# Side-chain recognition between a minibinder and a Nostoc synthase

The target is 2-C-methyl-D-erythritol 2,4-cyclodiphosphate synthase from Nostoc sp.

Target sequence: MTMSIRIGNGYDIHRLVSDRALILGGVHIPHELGLLGHSDADVLTHAIMDAMLGALSLGDIGHYFPPTDPQWAGADSLVLLSQVNELIRTQGWRIGNIDSVVVAERPKLKPHIKTMRDKLADILQLEPNQIGVKATTNEKLGPVGREEGICAYAVVLLVSSDEIS

Starting minibinder: GLTRRERRILEAAMRSADVMAKRRVKPGRVAKFFAIFLRVSAKTPRQRRVARRAIAEAREEIRRQLQ

Folding the sequences together gives this model.
Amino acid sequence: MTMSIRIGNGYDIHRLVSDRALILGGVHIPHELGLLGHSDADVLTHAIMDAMLGALSLGDIGHYFPPTDPQWAGADSLVLLSQVNELIRTQGWRIGNIDSVVVAERPKLKPHIKTMRDKLADILQLEPNQIGVKATTNEKLGPVGREEGICAYAVVLLVSSDEIS
Amino acid sequence: GLTRRERRILEAAMRSADVMAKRRVKPGRVAKFFAIFLRVSAKTPRQRRVARRAIAEAREEIRRQLQ
Repeated sequence: MTMSIRIGNGYDIHRLVSDRALILGGVHIPHELGLLGHSDADVLTHAIMDAMLGALSLGDIGHYFPPTDPQWAGADSLVLLSQVNELIRTQGWRIGNIDSVVVAERPKLKPHIKTMRDKLADILQLEPNQIGVKATTNEKLGPVGREEGICAYAVVLLVSSDEIS
Repeated sequence: GLTRRERRILEAAMRSADVMAKRRVKPGRVAKFFAIFLRVSAKTPRQRRVARRAIAEAREEIRRQLQ
């Protein structure tokens, strides 16, 4: 008996620092600070990858793209995301839908949401209505509220496929 | 020869590698993705042998490019 759906969730957080670009959902967002990480530190894209891997009990992105491996320095997270998408497809699964939230005090993210959704949908081979991206503040509470970092959450629904199995 | 499933797994891994190469990802990084992709995808002993051979060939190709 084969399950027809699986769910996964992901969470990621990165520190805000000077002299780094702010990349979220593949979009360069003008801001004086960016996110620190071995890759481009796209916290939203990372949360989505973790959700996809988690849905299949394949671990998280740190298992596959260790932050200590210099080969990933500066890596484009959308490229990594496309790799994870191909992986789940070869496991016999495809994305039904994704929902996500980015938690950041600044900058304001609403002007960029549509572009993020479009870029993520394109790399994942989805329609934009299959991927939700929302933004909120942390109400000035905790490390994110003090603008020390930005975090993201993602949930993915996978549906079974006969493409490879 | 390769079974249909084995061929499809290798082709998917190569498509992923091609995307990375077009984005100017370094060859060593591409080879690591390729290896990870094949190791996760190979579920039977025969598939694992095919994957190991393909991974070895990719590493040798990169070694030649770095000479």

Every structure and binding effect described here comes from predicting the complex and scoring its interface, and none is measured.

## The binder's helical surfaces

The first variant, Val40Leu in the binder's second helix, is inferior by the score to the starting design. Leucine adds a carbon to an already hydrophobic side chain, but neither sequence can be placed reliably on the target, so no contact explains the difference. The starting design remains the current lead.

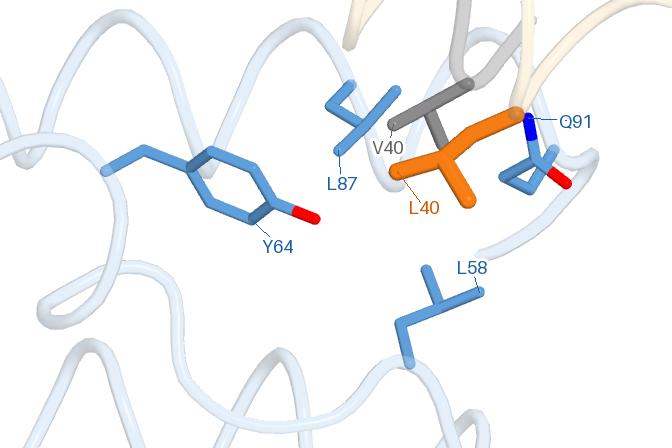
Val40Leu, with the old side chain in gray, the new one in orange, and target Leu58, Tyr64, Leu87 and Gln91 in blue. In every panel, a dashed line is a polar contact in that particular model; the description keeps to bonds found in a majority of the models.

Ala12His + Ser16Arg + Phe37Tyr is predicted to be deleterious and is dropped. It enlarges two small residues on the first helix and adds a hydroxyl to a ring on the second. The binding mode remains uncertain, and the loss cannot be assigned to any one mutation.

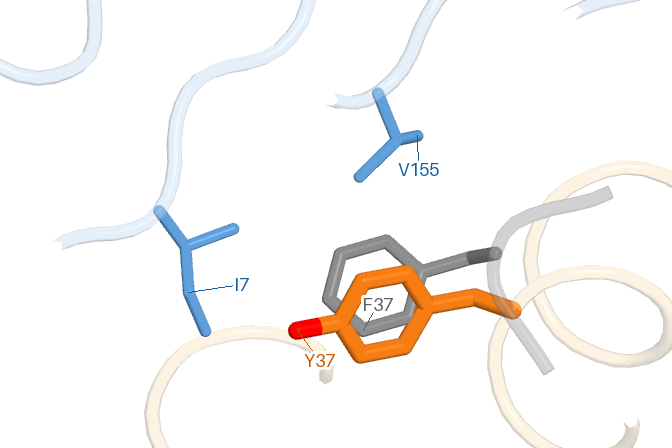
Phe37Tyr near target Ile7 and Val155, with the old binder laid onto the new pose.

Ser16Thr + Arg23Ile + Arg29Ser is about level with the current lead by the score and is not kept. The first and second helices each lose a positive charge. With the complex still poorly defined, this says little about what those arginines could do in a formed interface.

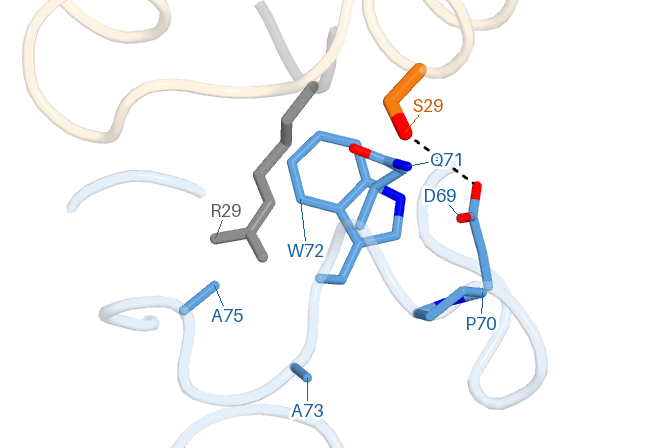
Arg29Ser beside target Asp69, Gln71, Trp72, Ala73 and Ala75.

Glu60Ala, in the third helix, is expected to give a weaker binder and is set aside. It removes a negative charge, but there is no dependable model of the complex from which to draw a reason.

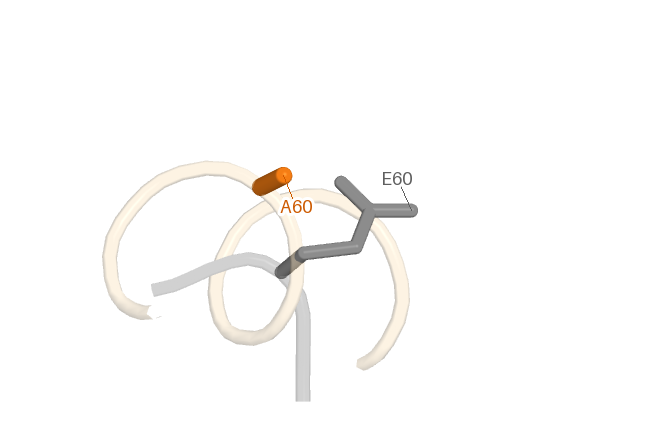
Glu60Ala, with no target residue near enough to be drawn.

Phe37Lys + Val40Gln + Ser41Leu is predicted to be neutral. On the second helix, two hydrophobic residues become charged or polar and a polar one becomes hydrophobic. The binder still finds no convincing position, and the current lead stands.

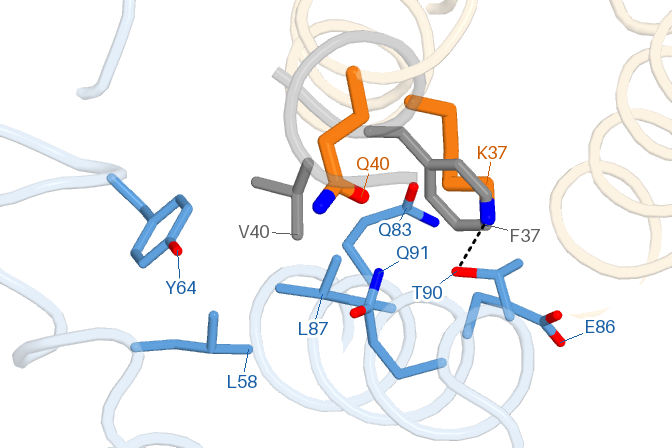
Phe37Lys and Val40Gln with target Tyr64, Gln83, Glu86, Leu87, Thr90 and Gln91.

With Met20Arg, in the first helix, the variant is inferior by the score and is discarded. A charge replaces a flexible nonpolar side chain, but the docking is too uncertain to show why this matters.

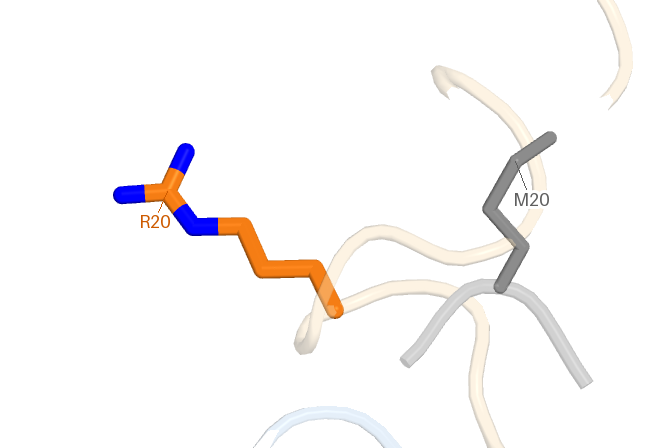
Met20Arg, with the old binder superimposed on the new pose and no target residue close enough to show.

Lys32Ile, in the second helix, is predicted to be beneficial and becomes the current lead. The binder now takes up a well-defined position, with Ile32 against Trp72 of the target. A branched hydrocarbon suits the broad face of an indole ring, and this pairing may help settle the complex. Since the earlier placement is unreliable, it does not follow that lysine clashes here.

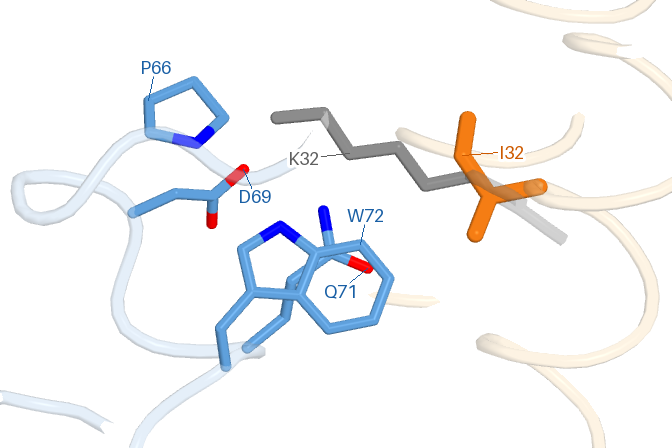
Lys32Ile beside target Pro66, Asp69, Gln71 and Trp72.

## Around target Glu86 and Trp72

Ala12Ser + Phe37Leu + Pro45Glu is expected to bind about as well as the current lead and is not adopted. Ser12 keeps alanine's contact with target Glu86 and adds a hydrogen bond to it. Leu37 meets target Glu86, Leu87 and Thr90, as the phenylalanine does, while position 45 in the third helix makes no lasting contact either way. Elsewhere, some packing is gained, but binder Arg8 loses its hold on target Thr90 and binder Val40 leaves target Leu58. The gains and losses may simply cancel.

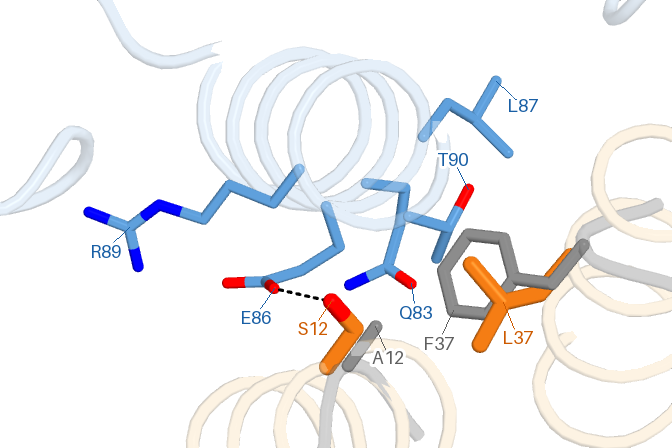
Phe37Leu and Ala12Ser with target Gln83, Glu86, Leu87, Arg89 and Thr90.

Arg15Lys + Arg29Met + Arg39Met is predicted to be strongly deleterious. In the current lead, Arg15 forms a salt bridge with target Glu86, although it also lies near the like charge of target Arg89. Arg29 rests on target Trp72 and hydrogen-bonds to the target backbone at Gln71 and Ala73, whereas Arg39 only grazes target His63. The variant no longer docks reliably, so the arginines stay. Methionine cannot supply the side-chain hydrogen bonds of Arg29, a plausible cause that this combination does not isolate.

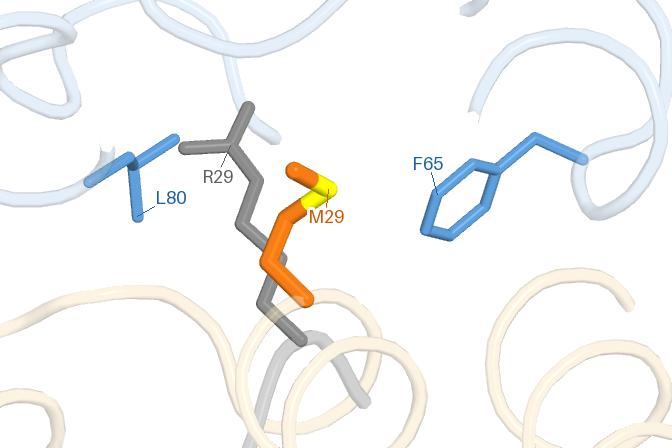
Arg29Met near target Phe65 and Leu80, with the old binder overlaid on the new pose.

## The target's loops and the binder's outer surface

Arg23Tyr + Pro27Glu + Gln65Arg is far superior by the score, and all three mutations pass into the current lead. Arg23 forms a salt bridge with target Asp76 and lies against Leu78 and Val79. Tyr23 gives up that charge pair and packs against target Val79 and Ile123, a nonpolar surface well suited to an aromatic ring. The second helix also engages more fully, as binder Ile32, Ile36 and Ser41 reach target Gln71, Phe65 and Thr90, respectively, though some other packing is lost.

Binder positions 27 and 65 make no steady contact before or after, which makes Tyr23 the likeliest contributor. Indirect effects remain possible, since replacing a proline can alter the start of the second helix.

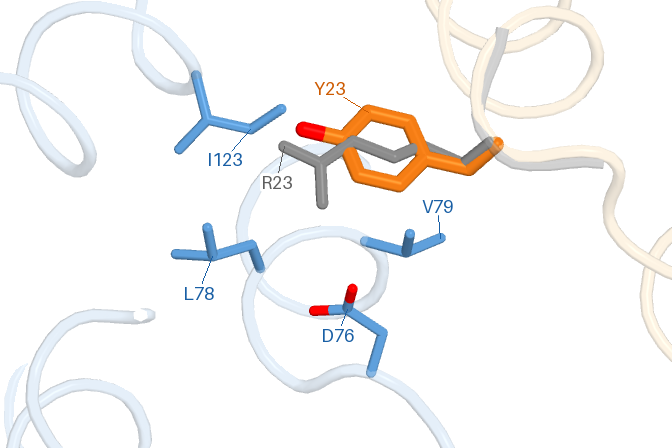
Arg23Tyr with target Asp76, Leu78, Val79 and Ile123.

The Arg8Tyr variant, altered early in the first helix, is expected to be a much weaker binder and is rejected. Arg8 forms a salt bridge with target Asp162, touches Gly92 and hydrogen-bonds to the backbone of Thr90. Tyrosine bonds to target Ser161 instead. Binder Arg4 and Arg5 pick up hydrogen bonds to the target backbone, but Met20, Arg29 and Ile36 lose their packing on target Gln83, Trp72 and Tyr64, respectively. Such distant losses suggest that Arg8 helps keep the whole binder in register.

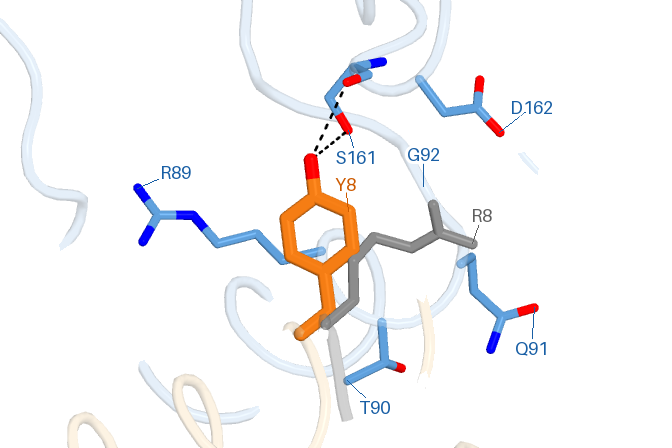
Arg8Tyr among target Arg89, Thr90, Gly92, Ser161 and Asp162.

Arg29Lys is far inferior by the score, and arginine is retained. Arg29 packs against target Trp72 and Ala75 while bonding to the backbone of Gln71 and Ala73. With lysine, the complex has no trustworthy arrangement at all. Positive charge alone is therefore insufficient in the model. The site probably needs the flat guanidinium group, which can lie against a ring and donate hydrogen bonds in several directions within its plane.

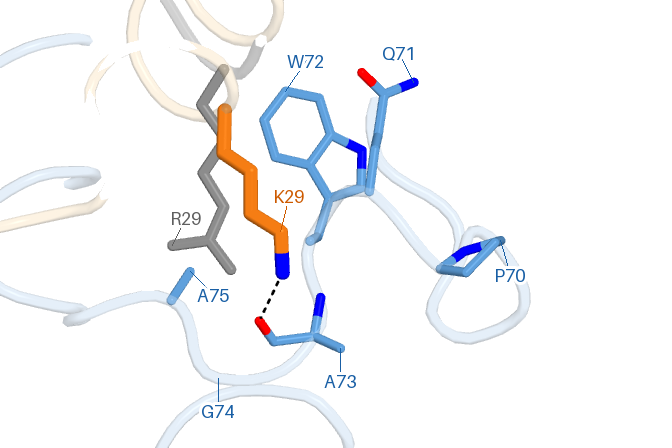
Arg29Lys beside the target segment from Pro70 to Ala75.

Leu10Arg + Ile32Lys + Arg65Gln is predicted to be slightly beneficial and becomes the current lead, restoring the starting residues at positions 32 and 65. Lys32 keeps isoleucine's packing on target Gln71 and Trp72 and adds a salt bridge with Asp69. Neither position 10, in the first helix, nor position 65 steadily touches the target before or after.

Once other residues hold the binder in place, lysine's hydrocarbon stem can apparently do the work of isoleucine while its tip finds a counter-charge. The small gain cannot, however, be credited to that mutation alone.

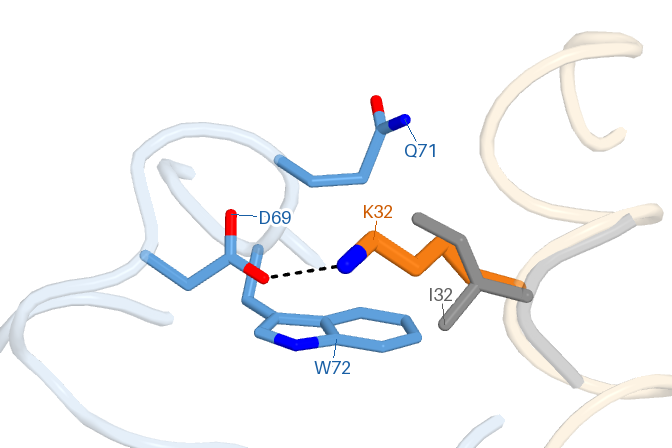
Ile32Lys with target Asp69, Gln71 and Trp72.

Gln47Glu + Ala56Arg + Gln65Arg leaves the score essentially unchanged and is not carried forward. All three sites lie on the third helix and lack persistent target contacts in either form, which fits their tolerance of new charges. Small shifts in the contacts of the first helix bring no evident net benefit.

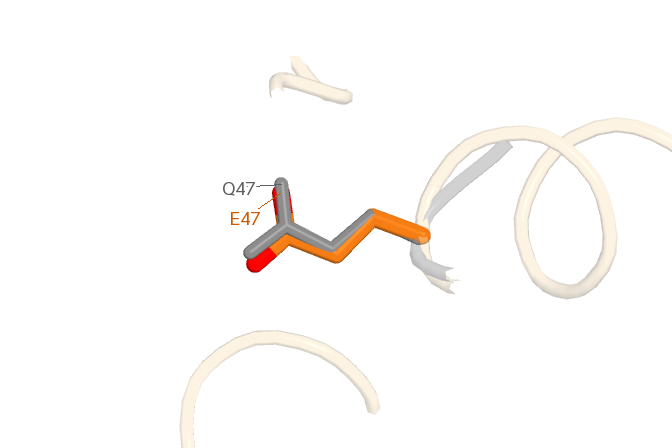
Gln47Glu, with no target residue within drawing range.

## Along the target helix from Val79 to Gln91

Val40Gln is predicted to be slightly deleterious, so valine stays. Both residues pack against target Tyr64 and Leu87 and hydrogen-bond through their own backbone to Gln91. Elsewhere, despite some new packing, binder Arg8 loses its salt bridge with target Asp162, and binder Met20 and Phe37 part from target Gln83 and Leu87. The lost salt bridge may contribute, but the contacts at position 40 itself do not explain the decline.

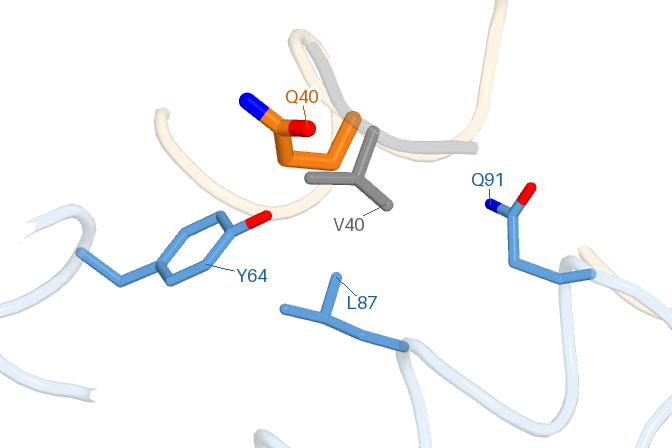
Val40Gln with target Tyr64, Leu87 and Gln91.

For Val40Asn the predicted effect is neutral, and the current lead is unchanged. The shorter amide keeps the contact with target Tyr64 and the backbone hydrogen bond to Gln91, but no longer reaches Leu87. This position therefore seems not to require a hydrophobic side chain. Binder Met20 and Phe37 lose the same packing as in the preceding variant, perhaps offset by binder Ile9 and Val19 reaching target Thr90 and Ile123.

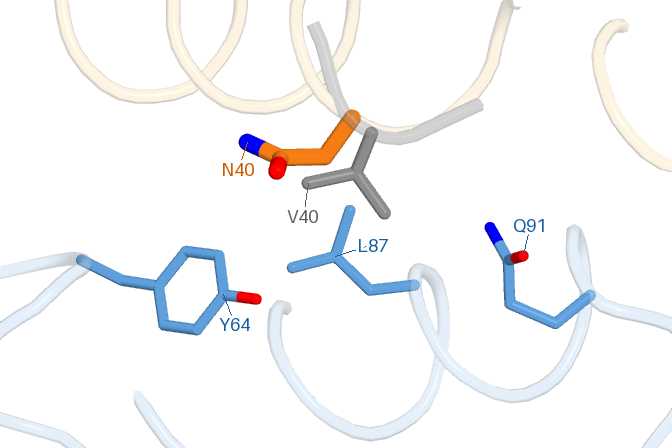
Val40Asn beside target Tyr64, Leu87 and Gln91.

Ser16Tyr, midway along the first helix, is expected to make a weaker binder and is not kept. Serine hydrogen-bonds to target Gln83. Tyrosine instead lies over target Ser82 and Gln83 and bonds to the backbone of Val79. The shifts elsewhere largely resemble those of the neutral Val40Asn variant, which points toward a local cause. A small hydroxyl paired with target Gln83 may fit between the helices better than a bulky ring, even one that touches more of the target.

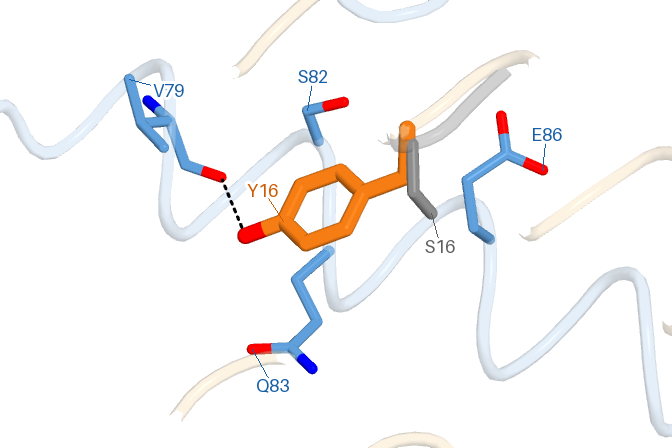
Ser16Tyr against target Val79, Ser82, Gln83 and Glu86.

By the score, Ala12Asn + Tyr23His + Val40Phe is far inferior to the current lead and is dropped. Position 12 moves from target Glu86 to Arg89 and Thr90, and His23 retains target Val79 but loses Ile123. Phe40 keeps valine's contacts and adds packing on target Leu58 and Gln91, while binder Ile36 loses target Tyr64, and binder Arg8 and Arg15 lose contacts with target Arg89. Reduced nonpolar coverage at position 23 and crowding at 12 or 40 are all plausible causes, and they cannot be separated here.

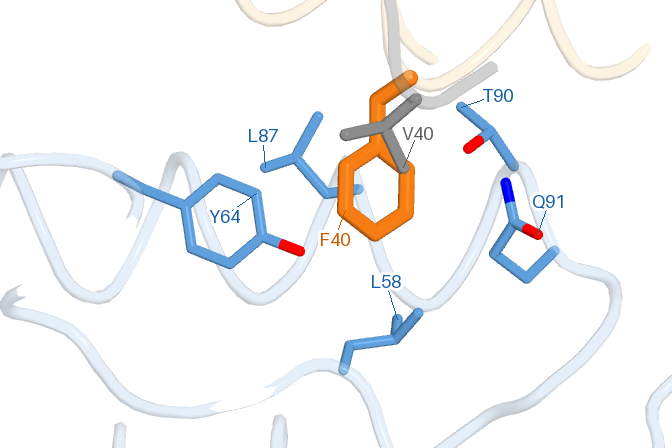
Val40Phe among target Leu58, Tyr64, Leu87, Thr90 and Gln91.

Arg8Trp + Gly28Gln + Val40Met is predicted to be deleterious and does not replace the current lead. Trp8 spreads over target Thr90, Gly92, Ser161 and Asp162, but lacks arginine's salt bridge to Asp162 and its hydrogen bond to the Arg89 backbone. Gln28, in the second helix, settles against target Gln71, which glycine only brushes, and Met40 preserves valine's contacts. Together with Arg8Tyr, this suggests that aromatic packing is a poor substitute for the polar interactions of Arg8, although the other mutations may contribute.

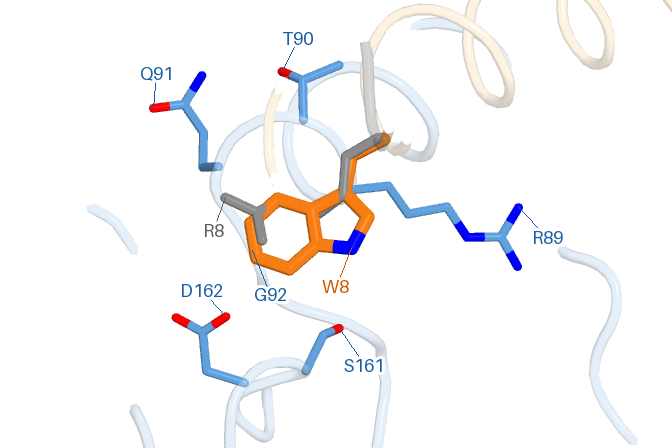
Arg8Trp with target Arg89, Thr90, Gly92, Ser161 and Asp162.

## The interface as a whole

The best design overall is the one produced by Leu10Arg + Ile32Lys + Arg65Gln. Its net difference from the start is Leu10Arg + Arg23Tyr + Pro27Glu. It is far superior to the starting design by the score, and its interface is predicted with confidence.

Final sequence: GLTRRERRIREAAMRSADVMAKYRVKEGRVAKFFAIFLRVSAKTPRQRRVARRAIAEAREEIRRQLQ

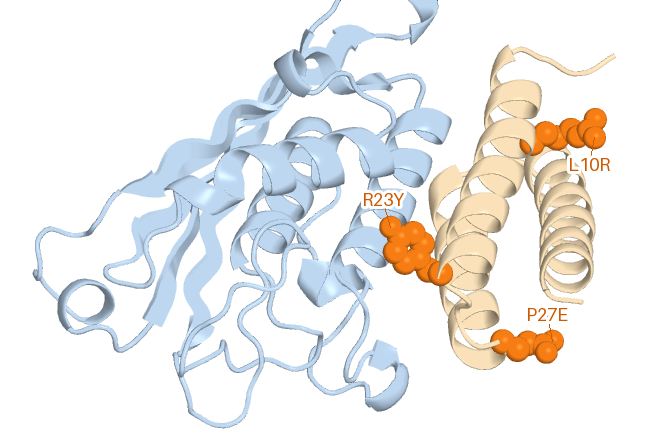
The final complex, with the target in pale blue, the binder in pale orange and the side chains that differ from the start as orange spheres.

The predictions favor a binder that presents two helices with a nonpolar center. Binder Phe33 meets target Phe65, Trp72, Val79, Leu80 and Gln83, Ile36 meets target Tyr64, Phe65 and Trp72, and Phe37 meets target Leu87 and Thr90. Positions 33 and 36 are never varied, so their importance is inferred from contacts alone. Tyrosine at binder position 23 extends this surface onto target Val79 and Ile123, though its support comes only from combined mutations.

Around that center, the models prefer specific polar partners. The clearest are arginine at position 29, for the target backbone around Trp72, and arginine at position 8, for target Asp162 and the backbone near Arg89. Serine at 16 suits target Gln83, and Arg15 pairs with target Glu86. Position 32 calls for a side chain that can lie on target Trp72, with lysine also reaching Asp69 in an established interface. At position 40, compact valine or asparagine serves about equally well.

The predictions argue against lysine in place of Arg29, aromatic rings at positions 8 and 16 and, less certainly, larger residues at position 40. They show no evident gain from adding charges to the third helix alone, and they give no support to trading a well-placed salt bridge or hydrogen bond at position 8 or 16 for extra packing.